# Designing a minibinder against a bacterial DUF4826 protein

The target was a bacterial DUF4826 domain-containing protein.

Target sequence: MTDEVVDKNLEQAMENQGVEPQTASSSDAQVQDPELLRQEWVRAQFQKANRFLGEKGVIPNKVITDESRYLAPYFAIWKMESKQPTKQTFWVMSGDLPSDYVDVKVASTAREAVRHFSMMWQVKAENLHRAGVTKDATQAKFADLLVSRAESLYKMQADDKLWV

Starting minibinder: QISLFDLDEEDEELSEESRSLESIYQLYEFYKGEVITDEELNEEGLKIIEEARKILIKILRLIIKRRRKEGRKESAEDLKEFLEEVKAGQ

Predicted complex (target, then binder):
């Protein structure tokens, strides 16, 4: 079942992540609260985005939460400024999909950034095919994943009801 | 350092043409917002972006054909919509 996604929920979860301490060791048994689960998911996605940037040699400095968006459990799109190697701003994608990032100038809003990733992944999948690497079963699965998730992102960015 | 270029690091045997496709897409998307509204860009910059746009149109047509052959109608329609935006200079 598709969860309701509204900008209000996205903004609230980002504000909690931006100002609230992370409780990585919270493991007490507790009643399943949909909003708590959503907040935990968003925190995990922020950690994933930071790790991804670190793997790319990018040291994040801050997240611009009022321009970042999410739709649990599908994606989170983060506007993040780096400190190193240079001061630069990116759109960073994380979620039930491959992590990825692009320069902030490719899109002026989170919604446009999601659209950009959807098209970029279609091109990326084609590059994998043209390079011949999809003869390997693992790379073929990755190309299929890129296309599948690109289709999902396109639907979500096109649905006005998800963006307020 | 853009995500499309990370594939090159995983397989240094990737063709130069494949790298060119990713570079062309990034070039067009990166600069289209700047060029359309920025009077400070020179004529040479506009020519480069126009060439990138033309190449991107060709790439998108090839991708659409592949998605149709694969039976992925949603991808083909999404890409067709994007293609029309690129043809219009958006």
């Amino acid at each position: 079942m598709t969860d309701e996604v509204v900008d209000k929920n996205l903004e609230q979860a980002m504000e909690n992540q931006g100002v609230e301490p992370q409780t990585a060791s919270s493991s007490d048994a507790q009643v399943q609260d949909p909003e708590l689960l959503r907040q935990e998911w968003v925190r995990a996605q922020f950690q994933k985005a930071n790790r991804f940037l670190g793997e790319k040699g990018v040291i994040p400095n801050k997240v611009i939460t009022d321009e970042s968006r999410y739709l649990a459990p599908y994606f989170a799109i983060w506007k993040m400024e780096s400190k190193q190697p240079t001061k630069q701003t990116f759109w960073v994608m994380s979620g039930d999909l491959p992590s990825d990032y692009v320069d902030v100038k490719v899109a002026s809003t989170a919604r446009e950034a999601v659209r950009h990733f959807s098209m970029m992944w279609q091109v990326k999948a084609e590059n994998l095919h043209r390079a011949g690497v999809t003869k390997d079963a693992t790379q073929a699965k990755f190309a299929d994943l890129l296309v599948s998730r690109a289709e999902s992102l396109y639907k979500m960015q096109a649905d006005d009801k998800l963006w307020v | 350092q853009i995500s499309l270029f990370d594939l090159d690091e995983e397989d240094e045997e990737l063709s130069e043409e494949s790298r060119s496709l990713e570079s062309i897409y990034q070039l067009y998307e990166f600069y289209k917002g700047e060029v359309i509204t920025d009077e400070e860009l020179n004529e040479e910059g506009l020519k480069i972006i126009e060439e990138a746009r033309k190449i991107l149109i060709k790439i998108l047509r090839l991708i659409i054909k592949r998605r149709r052959k694969e039976g992925r109608k949603e991808s083909a329609e999404d890409l067709k919509e994007f293609l029309e935006e690129v043809k219009a200079g958006q």

All structures and outcomes here are model predictions, plausible but untested by experiment.

## 1. D6L and S18D

With D6L and S18D, predicted binding held steady, and the starting design remained the current lead. In the binder's first helix, L6 gave up the salt bridge from D6 to the target's K56. In the second, D18 replaced a backbone hydrogen bond to the target's N127 with a salt bridge to R130. The changes may have cancelled, or neither may have mattered much.

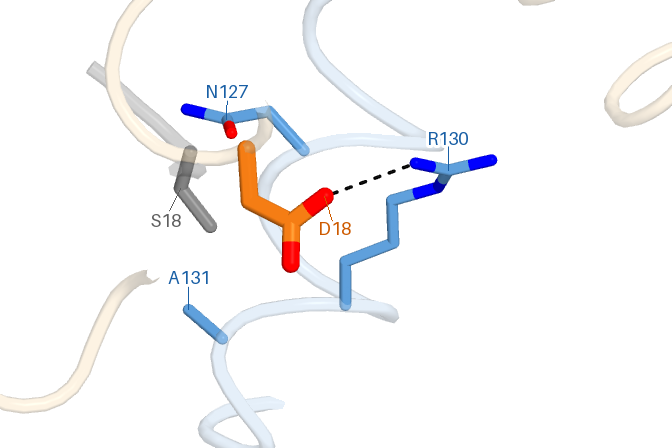
S18D beside the target's N127, R130 and A131, with the old side chain gray, the new one orange and target residues blue. The close-ups each come from a single predicted structure, whose polar contacts are dashed; the text follows the consensus of the predictions, so the two can differ.

## 2. Y25L

Against the current lead, Y25L was computed to weaken binding and was dropped. Y25, in the second helix, had hydrogen-bonded to the target's H116 and rested against H116, M119, M120 and V123. Leucine reached M120, V123 and K124 in a shifted pose, suggesting that a greasy side chain alone could not replace the broad ring.

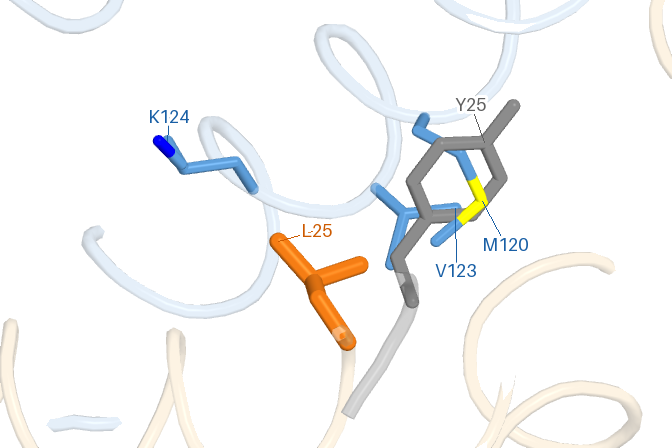
Y25L near the target's M120, V123 and K124, with the old binder laid onto the new pose.

## 3. E17M

E17M signalled a large predicted loss of affinity and was rejected. E17, also in the second helix, had formed a salt bridge with the target's R130. Uncharged methionine found no lasting partner and the binder shifted, so the charge pair may have helped position this design.

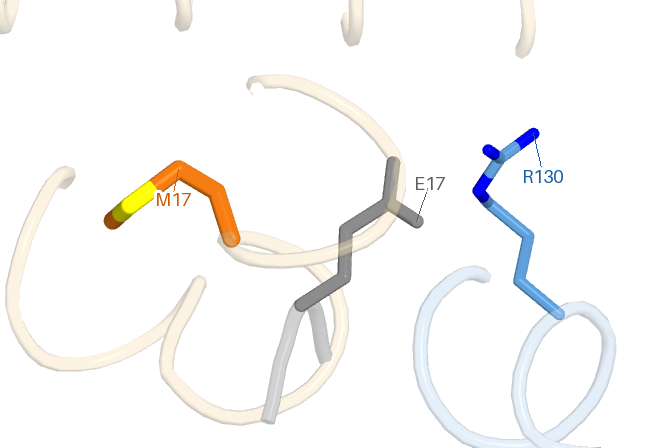
E17M beside the target's R130.

## 4. Y25N

Modelled binding after Y25N was much weaker, so tyrosine stayed. Asparagine only grazed the target's M120, and the pose moved. Being small and polar, it probably covered the nonpolar patch even less well than leucine had.

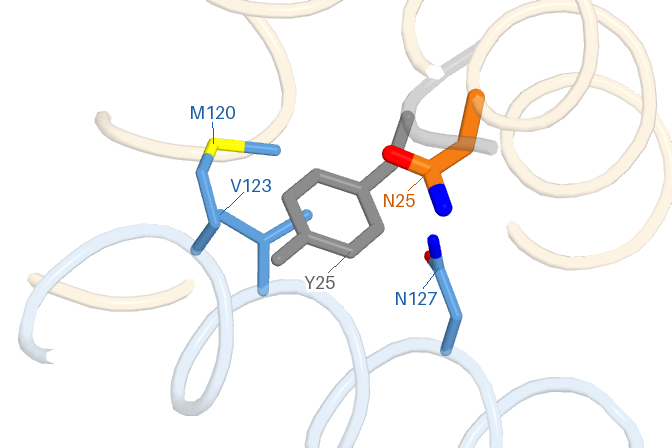
Y25N near the target's M120, V123 and N127, with the old binder laid onto the new pose.

## 5. E29Y and F82V

With E29Y and F82V, predicted binding improved, and this variant became the current lead. In the second helix, Y29 kept the contact E29 had made with the target's H116 and also reached V106. In the fourth, V82 lay against the target's M119, as F82 had. The ring's added nonpolar contact was a plausible source of the gain, but neither substitution was tested alone.

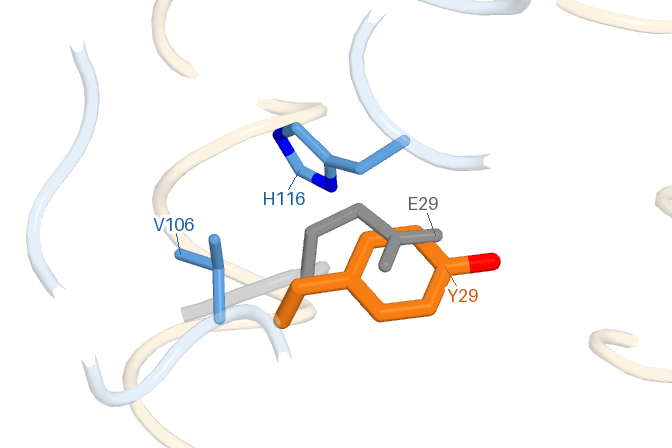
E29Y beside the target's V106 and H116.

## 6. Y25F and E74Y

Pairing Y25F with E74Y made computed binding far worse, and both were discarded. In the current lead, Y25 covered the target's H116, M119 and M120, while E74, in the fourth helix, lay against E151 and paired with K155. The variant could not be placed reliably on the target, leaving no new contacts to explain the loss.

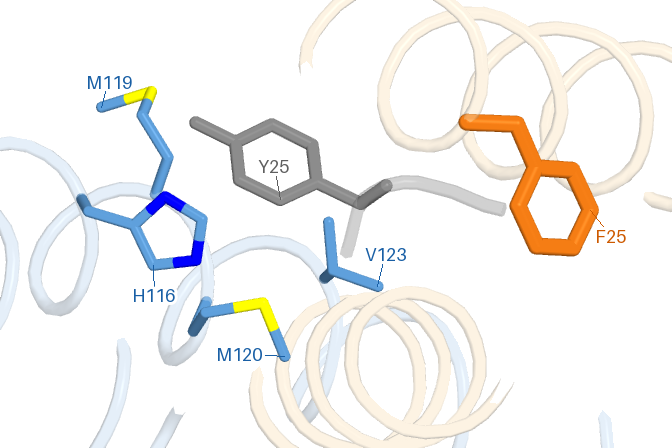
Y25F near the target's H116, M119, M120 and V123, with the variant laid onto the earlier design's pose.

## 7. I63V

I63V brought a predicted affinity gain and joined E29Y and F82V in the current lead. In the third helix, I63 had touched the target's V123 and E126. Valine kept both and added Q122, while the binder's I59 now reached V123. Removing one carbon may have let the helix settle more snugly.

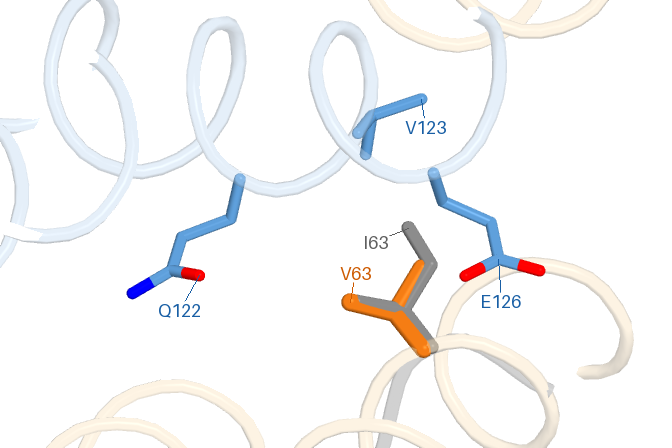
I63V beside the target's Q122, V123 and E126.

## 8. E13R and R67L

Binding after E13R and R67L was predicted to be far weaker, and neither was kept. Binder position 13, in a loop, had no lasting target contact before or after. R67, in the third helix, had hydrogen-bonded to the side chain and backbone of the target's Q122 and leaned on V147. Leucine, unable to supply those bonds, merely brushed both residues in a shifted pose. R67L was the likelier cause, though it was never isolated.

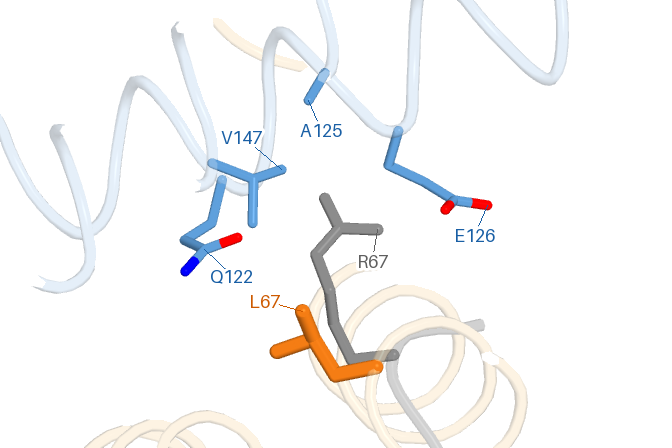
R67L near the target's Q122, A125, E126 and V147.

## 9. R19P and L56Y

With R19P and L56Y, modelled binding weakened, and the current lead stood. P19 lost a marginal contact with the target's N127, and proline can also strain a helix. In the third helix, Y56 just reached the target's M119, where L56 had made no steady contact. Elsewhere, the binder's E34 lost its salt bridge to the target's K105.

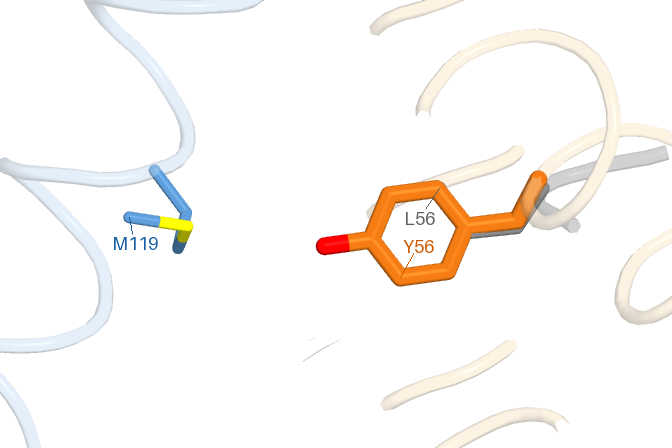
L56Y beside the target's M119.

## 10. F30V and R66I

F30V with R66I was computed to bind less well and was set aside. In the second helix, F30 had spanned the target's D103 and K105, but valine reached only D103. In the third, I66 still touched the target's E126 but lacked arginine's salt bridge to it and contact with H129. The binder's R67 paired with E126 instead, apparently without making up the difference. Either shortened side chain could have been responsible.

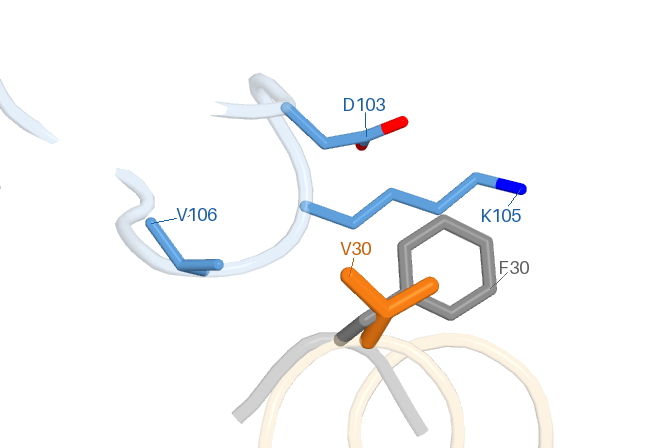
F30V near the target's D103, K105 and V106.

## 11. S18G

S18G left expected affinity about the same and was not adopted. In the current lead, S18 no longer made a steady target contact, and glycine made none either.

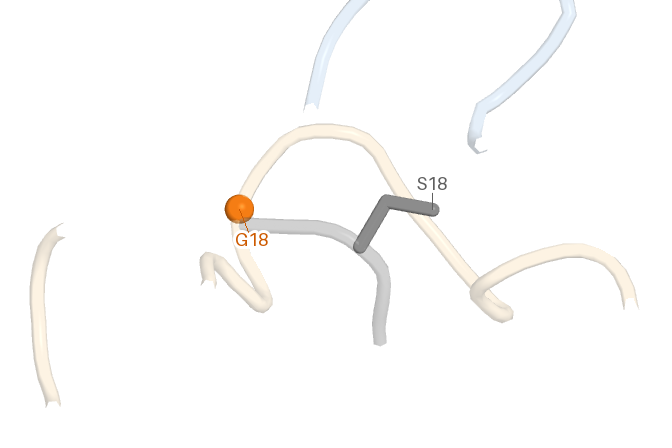
S18G, with the old binder laid onto the new pose and no target residue close enough to draw.

## 12. Y25F

Predicted binding after Y25F alone was essentially unchanged, and tyrosine was retained. Phenylalanine covered the same target residues, H116, M119 and M120, implying that the ring mattered more than the hydroxyl. This pointed to E74Y, or the combination, as the problem in variant 6, although that variant lacked I63V.

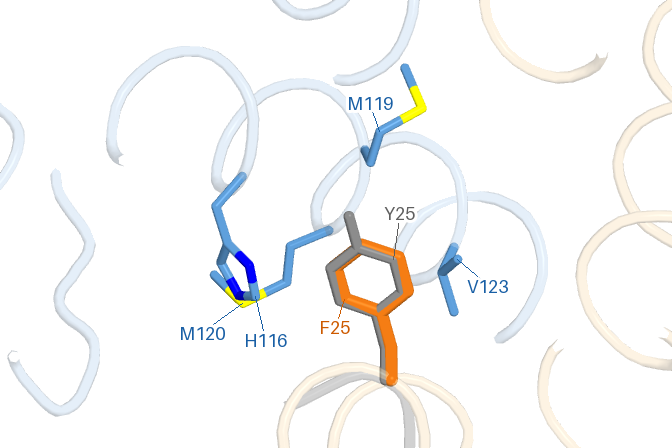
Y25F beside the target's H116, M119, M120 and V123.

## 13. S18L

With S18L, computed binding stayed level, and serine remained. Like serine and glycine, leucine found no regular partner on the target, so its extra nonpolar surface apparently went unused.

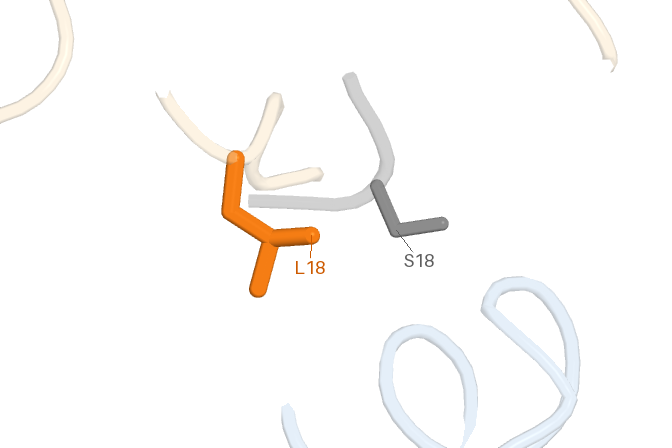
S18L, with the old binder laid onto the new pose and no target residue close enough to draw.

## 14. L56Y

Compared with the current lead, L56Y alone lowered predicted binding and was rejected. Tyrosine again skimmed the target's M119, and the pose shifted. The binder gained contacts from F30 to V106 and V35 to K105, but lost those from Q26 to M120 and E34 to K105. The same exchanges had appeared in variant 9, suggesting that the bulky ring was enough to disturb the fit without R19P.

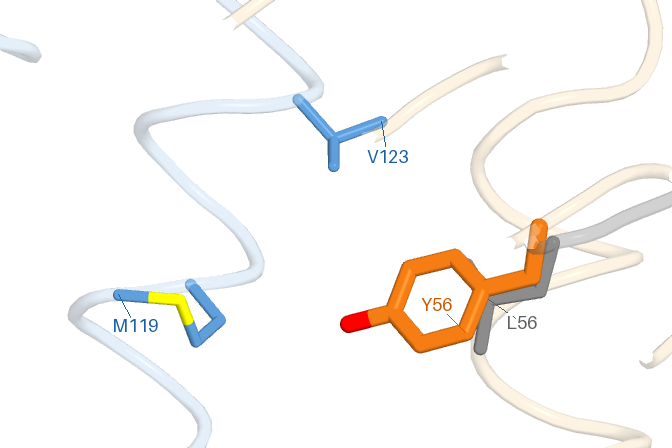
L56Y near the target's M119 and V123.

## 15. D8N

D8N had little effect on expected affinity and was not carried forward. This binder loop position made no stable target contact with or without its charge.

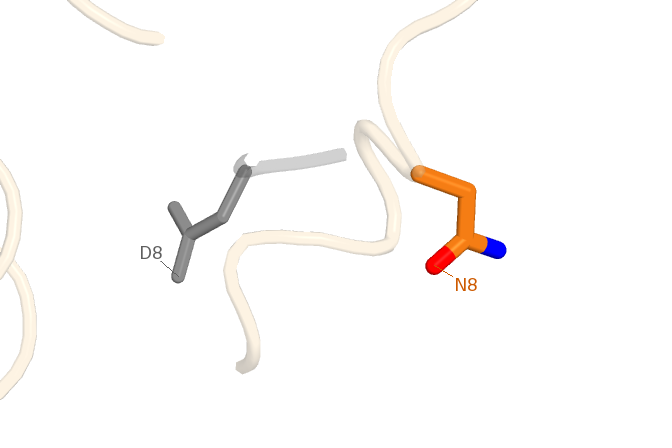
D8N, with the old binder laid onto the new pose and no target residue close enough to draw.

## 16. R72K and E85N

Modelled binding after R72K and E85N was far weaker, and both were dropped. R72, in a loop, had rested on the target's V147 and paired with E151, while E85, in the fourth helix, had paired with R115. Lysine kept the charge with fewer hydrogen-bonding options, and asparagine removed a charge. No dependable pose emerged, and the two effects could not be separated.

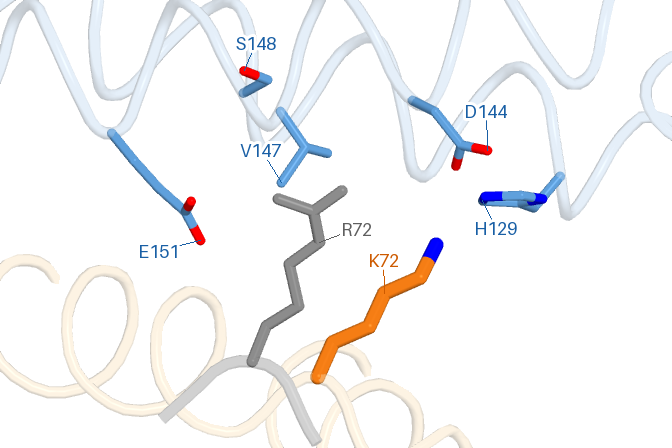
R72K near the target's H129, D144, V147, S148 and E151.

## 17. G33D

With G33D, predicted binding fell sharply, so glycine stayed. In the second helix, G33 had lightly touched the target's K105, whereas aspartate grazed V106. The binder lost contacts from Y29 to V106 and V63 to V123. A charged side chain may have crowded this spot, though such small contact changes did not fully explain the drop.

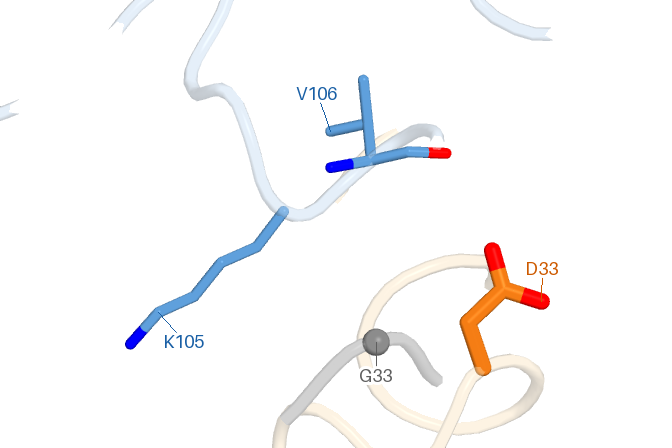
G33D beside the target's K105 and V106.

## 18. E74Q

E74Q was computed to bind about as well as the current lead, which was retained. Glutamine only brushed the target's E151, removing both an unfavorable meeting of negative charges and the salt bridge to K155. The two effects may have offset each other.

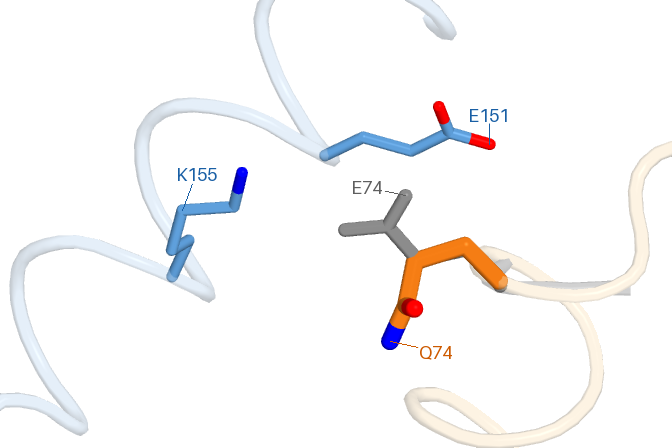
E74Q beside the target's E151 and K155.

## The overall best design

Variant 7, carrying E29Y, I63V and F82V, was the best design and was predicted to bind far better than the start.

Final sequence: QISLFDLDEEDEELSEESRSLESIYQLYYFYKGEVITDEELNEEGLKIIEEARKILIKILRLVIKRRRKEGRKESAEDLKEVLEEVKAGQ

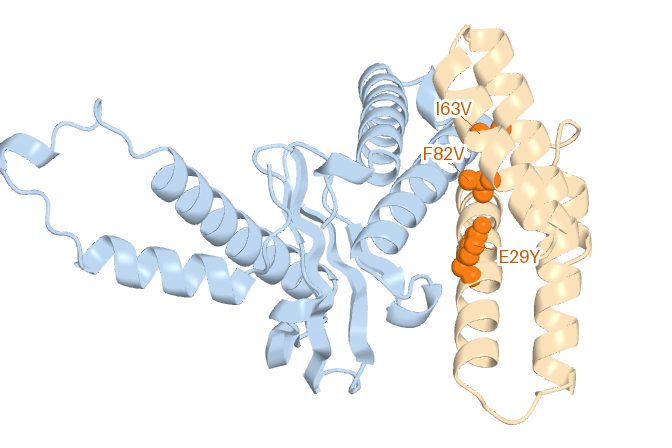
The final complex, with the target pale blue, the binder pale orange and side chains that differ from the start as orange spheres.

## What the target wants from a binder

The predictions favored nonpolar coverage of the target's V106, H116, M119, M120 and V123. The clearest requirement was an aromatic ring at binder position 25, either tyrosine or phenylalanine. Valine suited position 63, and Y29 with V82 helped as a pair.

Around this patch, they favored keeping F30 against the target's D103 and K105, R67 hydrogen-bonded to Q122, and the binder-to-target salt bridges from E34 to K105, R66 to E126, R72 to E151 and E85 to R115. Support for these was indirect or came from paired substitutions. E17 mattered in the starting design, although its salt bridge was absent from the final interface.

Binder positions 8 and 18 tolerated the changes tried, and 74 accepted glutamine. The predictions argued against leucine or asparagine at 25, methionine at 17, aspartate at 33, tyrosine at 56 and, less certainly, tyrosine at 74.